The binder covers a surface of helices, strands and loops on a UPF0149 family protein from Gammaproteobacteria, where acidic side chains lie among hydrophobic patches. The binder is a helical miniprotein of 94 residues.

Target sequence: MINTPLTDAEIEYVDNILLERGNDDSILTFSELDGFFTAIVTGPDTVLPHTWYSAIWNGADNESQWSNSKEQEKLLALLERHMSVIANTLLIYPEDFAALLMVSTNTESGADIYIAEDWCFGYMRGVEFAQWPKLPERIDTHLAAIRLHGTEENFEKLGTLSLAEHQQTVADITPAALELYVYWLKQKSINDIPLRRLEPKISRNDPCPCGSGKKYKQCCLH

Starting binder: GLSAEEKEEVIAELKDELREIQKLDKEVSLRAIKPIARLLARLIGDDEENARQALEHPNNYDDALRDPNSSPSTQAWYRMYLTRFALKIAKQNQ

This is the structural model for those sequences.
Amino acid sequence: MINTPLTDAEIEYVDNILLERGNDDSILTFSELDGFFTAIVTGPDTVLPHTWYSAIWNGADNESQWSNSKEQEKLLALLERHMSVIANTLLIYPEDFAALLMVSTNTESGADIYIAEDWCFGYMRGVEFAQWPKLPERIDTHLAAIRLHGTEENFEKLGTLSLAEHQQTVADITPAALELYVYWLKQKSINDIPLRRLEPKISRNDPCPCGSGKKYKQCCLH
Amino acid sequence: GLSAEEKEEVIAELKDELREIQKLDKEVSLRAIKPIARLLARLIGDDEENARQALEHPNNYDDALRDPNSSPSTQAWYRMYLTRFALKIAKQNQ
Repeated sequence: MINTPLTDAEIEYVDNILLERGNDDSILTFSELDGFFTAIVTGPDTVLPHTWYSAIWNGADNESQWSNSKEQEKLLALLERHMSVIANTLLIYPEDFAALLMVSTNTESGADIYIAEDWCFGYMRGVEFAQWPKLPERIDTHLAAIRLHGTEENFEKLGTLSLAEHQQTVADITPAALELYVYWLKQKSINDIPLRRLEPKISRNDPCPCGSGKKYKQCCLH
Repeated sequence: GLSAEEKEEVIAELKDELREIQKLDKEVSLRAIKPIARLLARLIGDDEENARQALEHPNNYDDALRDPNSSPSTQAWYRMYLTRFALKIAKQNQ
């Protein structure tokens, strides 16, 4: 089981295939894919690879291609590895998590401009695909930060912002995704535990409850 | 009409142009509209100007193409629309 990030070459390979084999209703960029996977990993239920793989292509056309082509097997392995990296990062190393945004290098200004729309569009498709129930209002504020960039209808509103204000709304996306992850992690933990009060007794320096023999902070806490 | 082989070649060239706009260089995006419109016109058997108008006037994006100061979000949504529209036309024609 390998949780190493995809290399730049592997990302480009996936990105190229998404466009080459995609259609007007499919995931078309790696940034969109990253957002889609982040929502699925975050959300209420585990989604099996067969199901999210079909969703990338938005339909039965891609389901008929489940035959064992070597290219499809290679692509699926890269997709599974990327999803595993997202899941591991959110759970163990949340301070290292960042939405993988596209970047425009604007030659006139010389400044990089981060582009959130692919990622947030993918994330919102993941929310819909995973059938998220209605969120509490305070939690929905975090989803709203992603929805702002993930639905086409908001582009005029975003157009009234200065560039600095606009890029601040983009910078708010990663923190919002982390807050949504924490919310769903707590909901899933509460729903999986019998009703009784369990106080967290595990210190960072205690033996890890997974049985590894390592300190909690060096094993499962990060 | 184009033969099946000619359609495949035009669609492959169209996808090459779409890959270029994914690089998010605004000069590339502006330069890509004309080649994309030409390729789409060849696929549908229509006048190049009609194909270009369909690309330039969908869903009120008309000014995004002509205003280099339009917001990054407007430019992103136009790129995403352009790509999906082109793939829709390609699918409808082969």

All structures and binding outcomes here are computed, not measured. Each candidate changes the reference, the best binder so far, and is compared with it.

Binder Lys26 grazes target Asn106, and Lys88 rests on target Asp24. Is Lys26→Asn + Lys88→Leu predicted to bind more strongly than the reference, or more weakly? Far more weakly. The candidate finds no reliable pose. Losing two positive charges against an acidic surface may be responsible, though their effects cannot be separated.

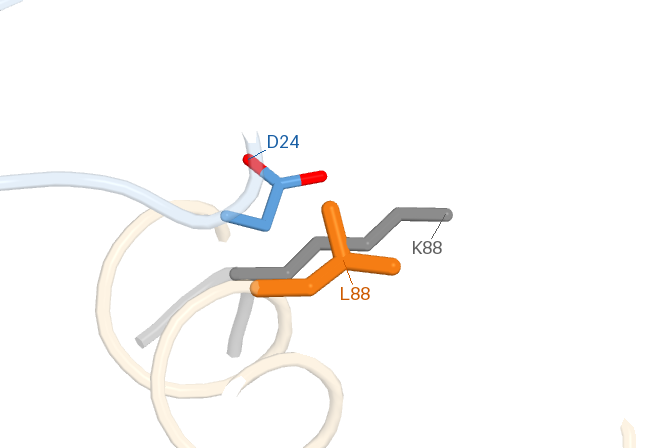
Lys88→Leu beside target Asp24, with the old side chain gray, the new one orange and the target's residues blue. The close-ups each come from a single predicted structure, whose polar contacts are dashed; the text goes by what most predictions agree on, which may be fewer bonds.

Binder Leu18 lies against target Leu19, while Ser73 hydrogen-bonds to target Glu117 and His166 and touches Leu158. What is the call on Leu18→Lys + Ser73→Ala: keep, cut or indifferent? Cut; predicted binding worsens sharply. The pose shifts, Lys18 has no steady partner, and Ala73 touches target Glu117 and Leu158 without hydrogen bonding. Either the lost hydrophobic contact or the missing hydroxyl could matter.

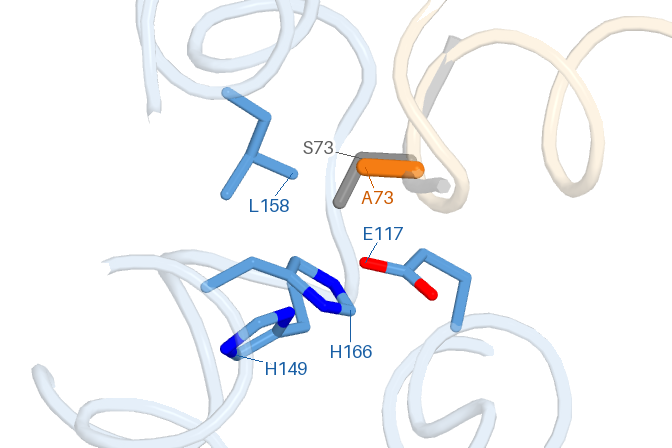
Ser73→Ala with target Glu117, His149, Leu158 and His166.

Binder Tyr81, in the fourth helix, makes no steady target contact. Does Tyr81→Trp hold the target more tightly in the model? Seemingly yes, and it becomes the reference. Trp81 has no steady partner here either, so the contacts leave the gain unexplained.

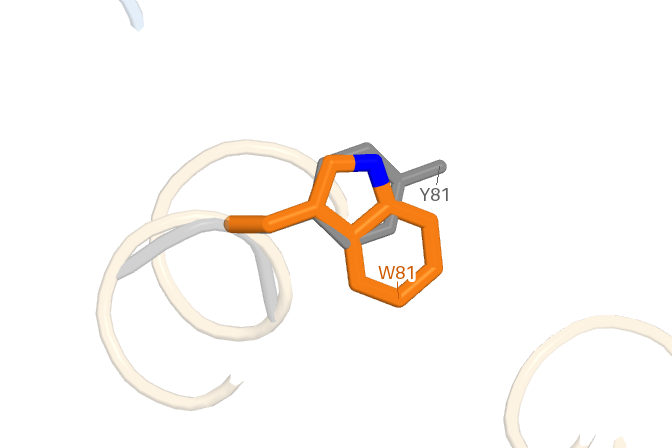
Tyr81→Trp, with no target residue close enough to draw.

Binder Tyr61 hydrogen-bonds to target Glu152 and leans on it and Phe155; Lys88 rests on target Asp24. How does predicted binding shift, if at all, with Tyr61→Phe + Lys88→Arg? It hardly shifts, so the reference stays. Phe61 loses steady contact, while Arg88 still meets target Asp24. The tyrosine's hydrogen bond appears dispensable, at least in this pairing.

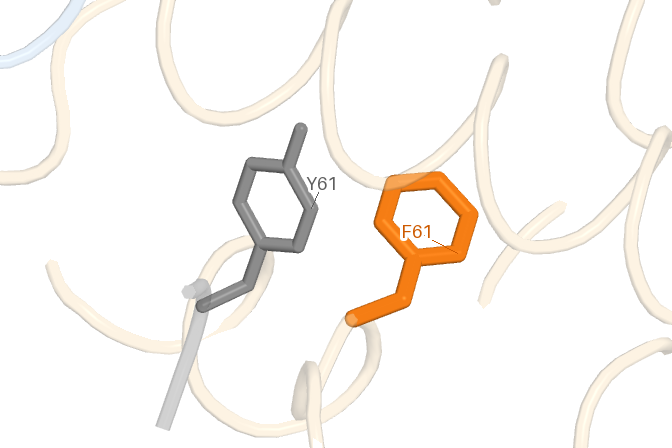
Tyr61→Phe, with the old binder laid onto the new pose and no target residue in range.

Binder Leu18 now only brushes target Leu19, and Lys23 has no steady partner. Is Leu18→Glu + Lys23→Asp expected to be a stronger binder or a weaker one? A much weaker one. Neither new residue settles against the target, the pose moves, and binder Lys15 and Arg19 lose their bonds to target Glu20. The acidic surface plausibly repels the added negative charge.

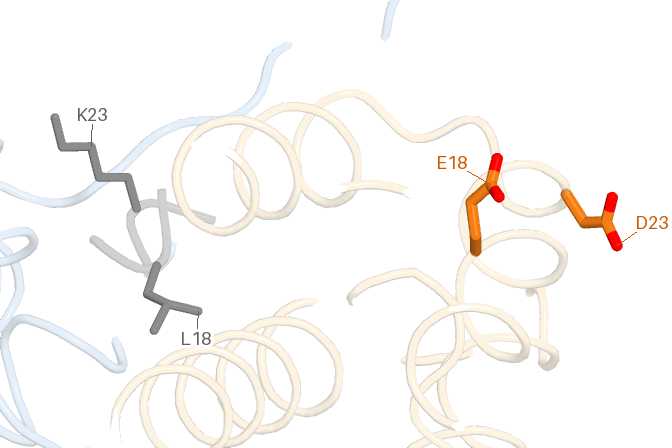
Leu18→Glu + Lys23→Asp, with the old binder laid onto the new pose and no target residue in range.

Binder Arg84 forms a salt bridge with target Glu32, hydrogen-bonds to the backbone of Ser26 and lies against Asp24 and Leu28, although the target's positive Arg125 is close by. Keep or cut Arg84→Met, or is it indifferent? Cut; predicted binding falls steeply. No dependable pose emerges. Methionine offers a long chain but neither charge nor hydrogen-bond donors, which suggests that arginine's polar tip is worth having despite the like charge nearby.

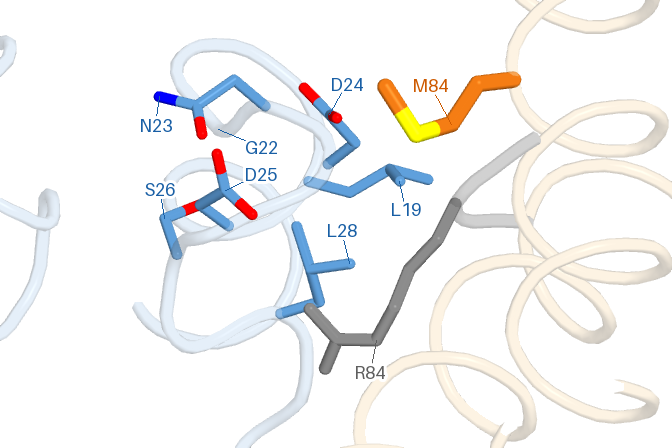
Arg84→Met laid onto the earlier pose, near target Asp24, Ser26 and Leu28.

Binder Lys15 touches target Glu20 and hydrogen-bonds to its backbone. Does Lys15→Met tighten the modelled grip? Seemingly not; it loosens greatly. Met15 makes no steady contact, and binder Arg19 and Tyr61 lose their bonds to target Glu20 and Glu152. A positively charged hydrogen-bond donor here probably helps seat the first helix.

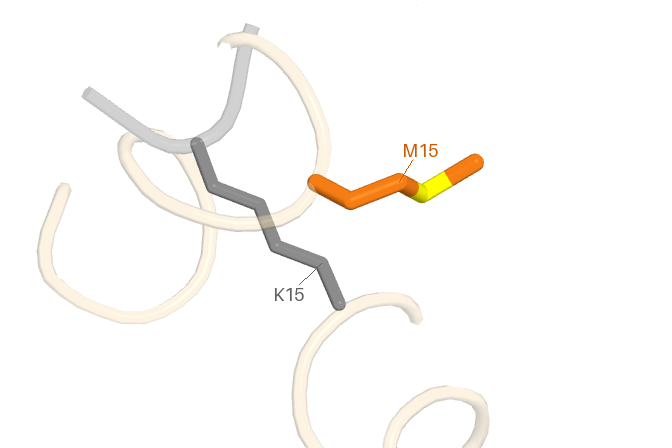
Lys15→Met, with the old binder laid onto the new pose and no target residue in range.

Binder Arg19 pairs with target Glu20 and touches Leu19, while Pro72 nestles against target Ile113, Leu163 and His166. Which way, if any, does predicted binding move with Arg19→Asp + Pro72→Thr? Far downward. The model cannot place the binder with confidence. One change turns charge attraction into likely repulsion and the other puts a polar group in a mostly hydrophobic niche, so either could be the cause.

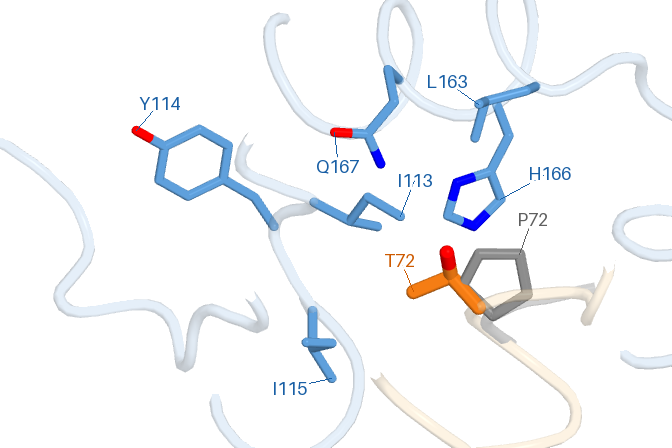
Pro72→Thr with target Ile113, Ile115, Leu163 and His166.

Binder Lys91, late in the fourth helix, makes a salt bridge with target Asp24. Does Lys91→Pro give a stronger predicted binder or a weaker one? A far weaker one. Its pose is uncertain. Proline removes the charge and lacks the backbone hydrogen that a helix needs, so the cost may involve shape as well as the salt bridge.

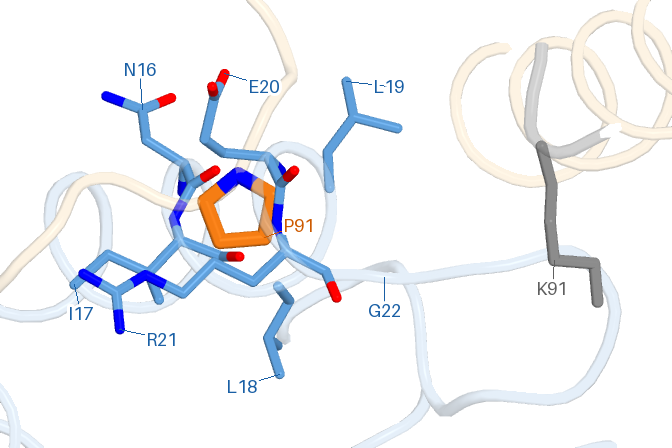
Lys91→Pro laid onto the earlier pose, near target residues Asn16 through Gly22.

Binder Arg79 forms a salt bridge with target Asp118 and rests on Met102. Is Arg79→Glu one to keep, cut or shrug at? Cut; computed binding is much worse. Glu79 has no steady contact, the pose shifts, and even the first helix loses its bonds to target Glu20. Facing an aspartate with another acid probably pushes the surfaces apart.

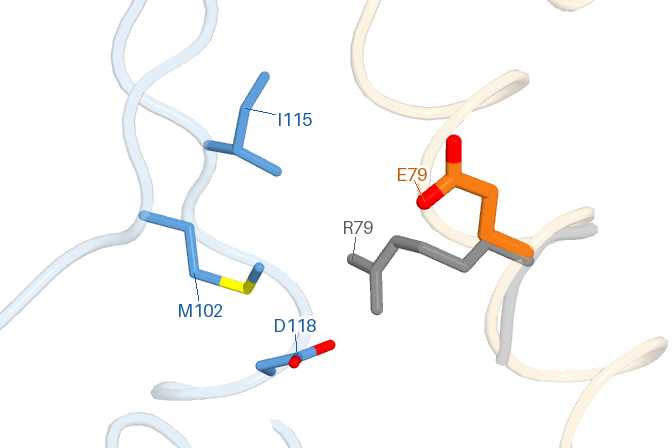
Arg79→Glu with target Met102, Ile115 and Asp118.

In the reference, binder Arg79 and Arg84 pair with target Asp118 and Glu32, respectively. Is Arg79→Ser + Arg84→His predicted to hold on more tightly? Seemingly not; the hold is far looser. No trustworthy pose remains. Both replacements are shorter and largely uncharged, so they probably cannot maintain the salt bridges, though the share due to each is unknown.

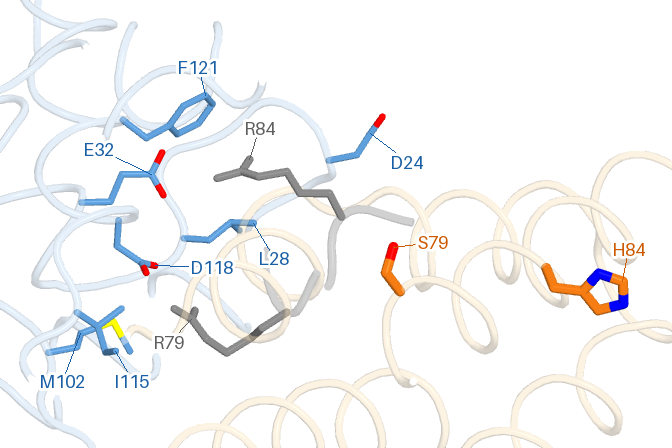
Arg79→Ser + Arg84→His laid onto the earlier pose, near target Asp24, Glu32, Met102 and Asp118.

Binder Trp77 spreads across target Glu117, Phe121, Gly150, Thr151, Glu152 and Phe155, and Lys88 touches target Asp24. Does expected binding shift with Trp77→Ser + Lys88→Arg? It shifts strongly downward. In the altered pose, Ser77 only skims target Glu117 and Arg88 has no steady partner. Arg88 is tolerated alongside Phe61, which casts suspicion on the loss of the broad ring, but this pair cannot prove it.

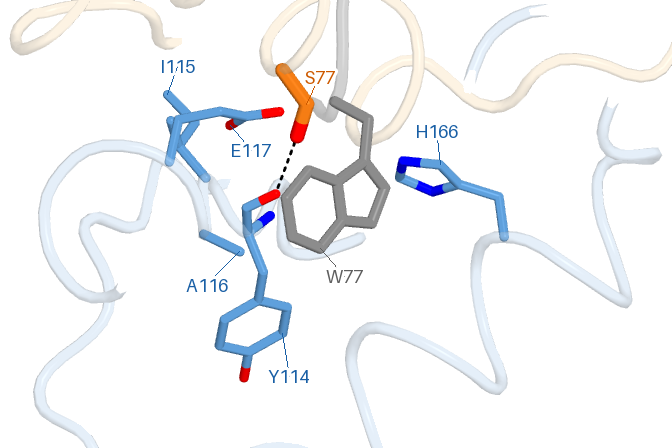
Trp77→Ser, with the old binder laid onto the new pose, near target Ile115, Glu117 and His166.

Binder Met80 fits against target Glu117, Asp118 and Phe121. Which better describes Met80→Glu in the prediction, stronger or weaker? Weaker, by a wide margin. The binder has no convincing placement. A neutral, flexible chain can cover the aromatic ring between two acids, whereas glutamate would likely be repelled by both.

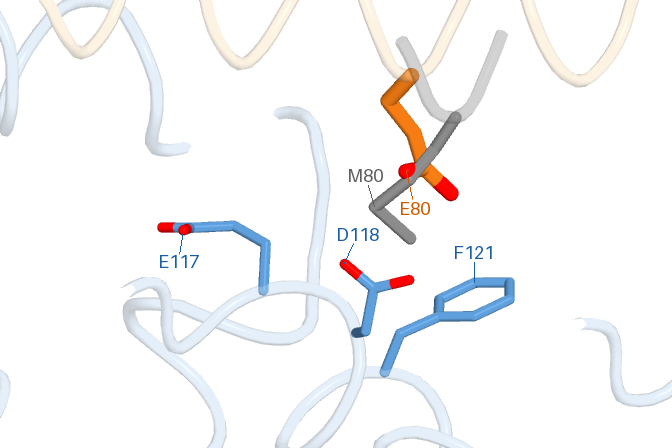
Met80→Glu laid onto the earlier pose, with target Glu117, Asp118 and Phe121.

Binder Gln22 lightly touches target Thr29 and Met102. What is the verdict on Gln22→Val: keep, cut or indifferent? Cut; predicted binding drops heavily. Val22 makes no steady contact, the pose moves, and binder Lys15 and Arg19 slip off target Glu20 and Leu19. Glutamine's faint contacts hardly explain this; valine, which is branched near the backbone, may suit the first helix poorly.

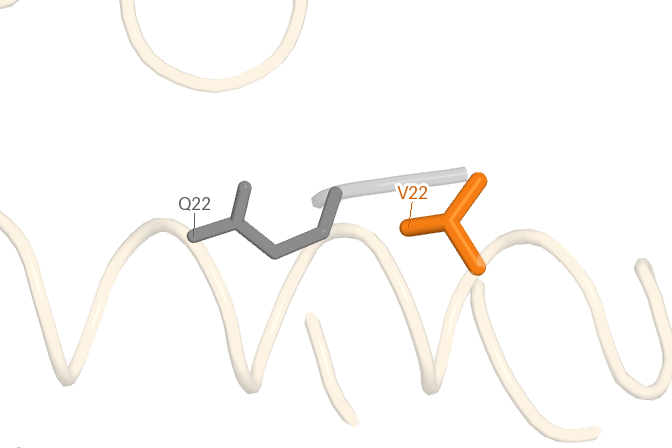
Gln22→Val, with the old binder laid onto the new pose and no target residue in range.

Binder Lys15 donates a hydrogen bond to the backbone of target Glu20. Does Lys15→Arg grip more tightly in the model? Seemingly not; the grip stays similar, and lysine is retained. Arg15 bonds to the backbone of target Leu19, Glu20 and Gly22. Taken with the methionine result, this suggests that a positive donor matters here, while extra bonds add little.

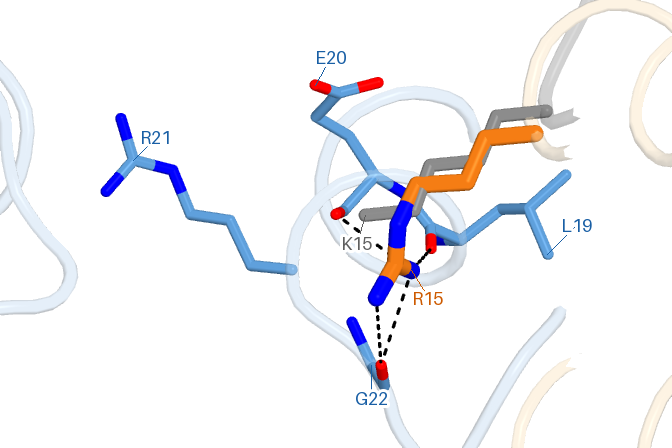
Lys15→Arg with target Leu19, Glu20, Arg21 and Gly22.

Binder Ala41 and Pro58, in the second and third helices, have no steady target contacts. How, if at all, does predicted binding respond to Ala41→Ser + Pro58→Val? It shifts upward, and this candidate becomes the reference. Neither new residue makes steady contact. Elsewhere, binder Asp25 gains a hydrogen bond to target Asn106, Lys26 pairs with target Glu108, and Tyr78 meets target Phe155, while binder Tyr61 lets go. The changes may adjust how the helices sit together, but neither can be credited alone.

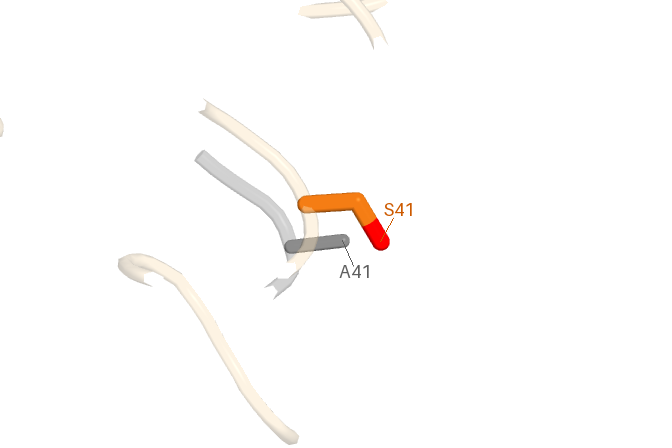
Ala41→Ser, with no target residue close enough to draw.

Binder Lys88 still rests on target Asp24. Is Lys88→His a stronger predicted binder or a weaker one? Neither; it comes out about equal, and the reference stands. His88 keeps that contact and adds a hydrogen bond to it, while binder Leu87 loses touch with target Leu19. The position seems to accept several polar side chains.

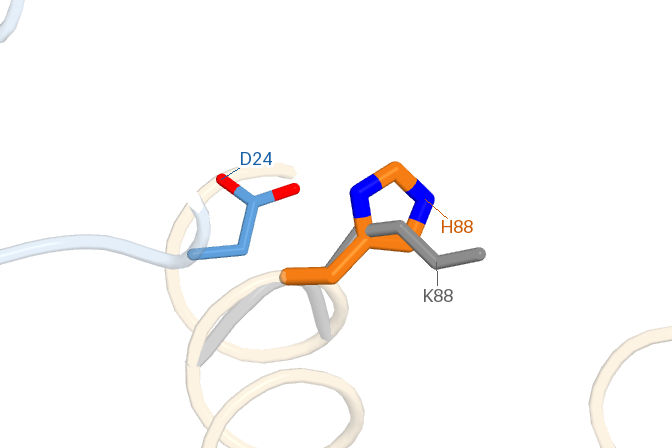
Lys88→His beside target Asp24.

The best design overall carries Ala41→Ser + Pro58→Val + Tyr81→Trp. It is predicted to bind far better than the start, with a confidently modelled interface in which binder Trp81 now lies against target Glu152 and Phe155 and hydrogen-bonds to the former.

Final binder: GLSAEEKEEVIAELKDELREIQKLDKEVSLRAIKPIARLLSRLIGDDEENARQALEHVNNYDDALRDPNSSPSTQAWYRMWLTRFALKIAKQNQ

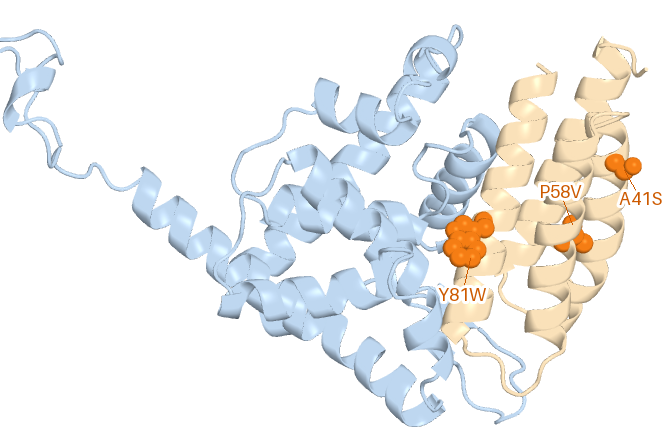
The whole final complex, with the target pale blue, the binder pale orange and the side chains that differ from the start as orange spheres.

The predictions favor a binder that meets this target's acids with positive side chains: Lys or Arg at 15 and Arg19 for target Glu20, Arg79 for Asp118, Arg84 for Glu32, and Lys91 for Asp24. Binder position 88 is more forgiving, accepting Lys, His or, in one pairing, Arg.

They also favor bulky, uncharged residues along the fourth helix, with Trp77, Met80 and Trp81 covering the patch around target Phe121 and Phe155. Binder Pro72 and Ser73 supply a compact ring and a hydroxyl near target His166, although the evidence for these two, as for Arg19 and Trp77, comes from paired changes. Binder Leu24, never varied, anchors a loop against target Met102 through Ser104.

The predictions argue against acids at binder positions 79 and 80, methionine at 15 or 84, proline at 91 and valine at 22. Positions outside the contact surface also deserve attention, since both predicted gains come from changing residues that have no steady target contact beforehand.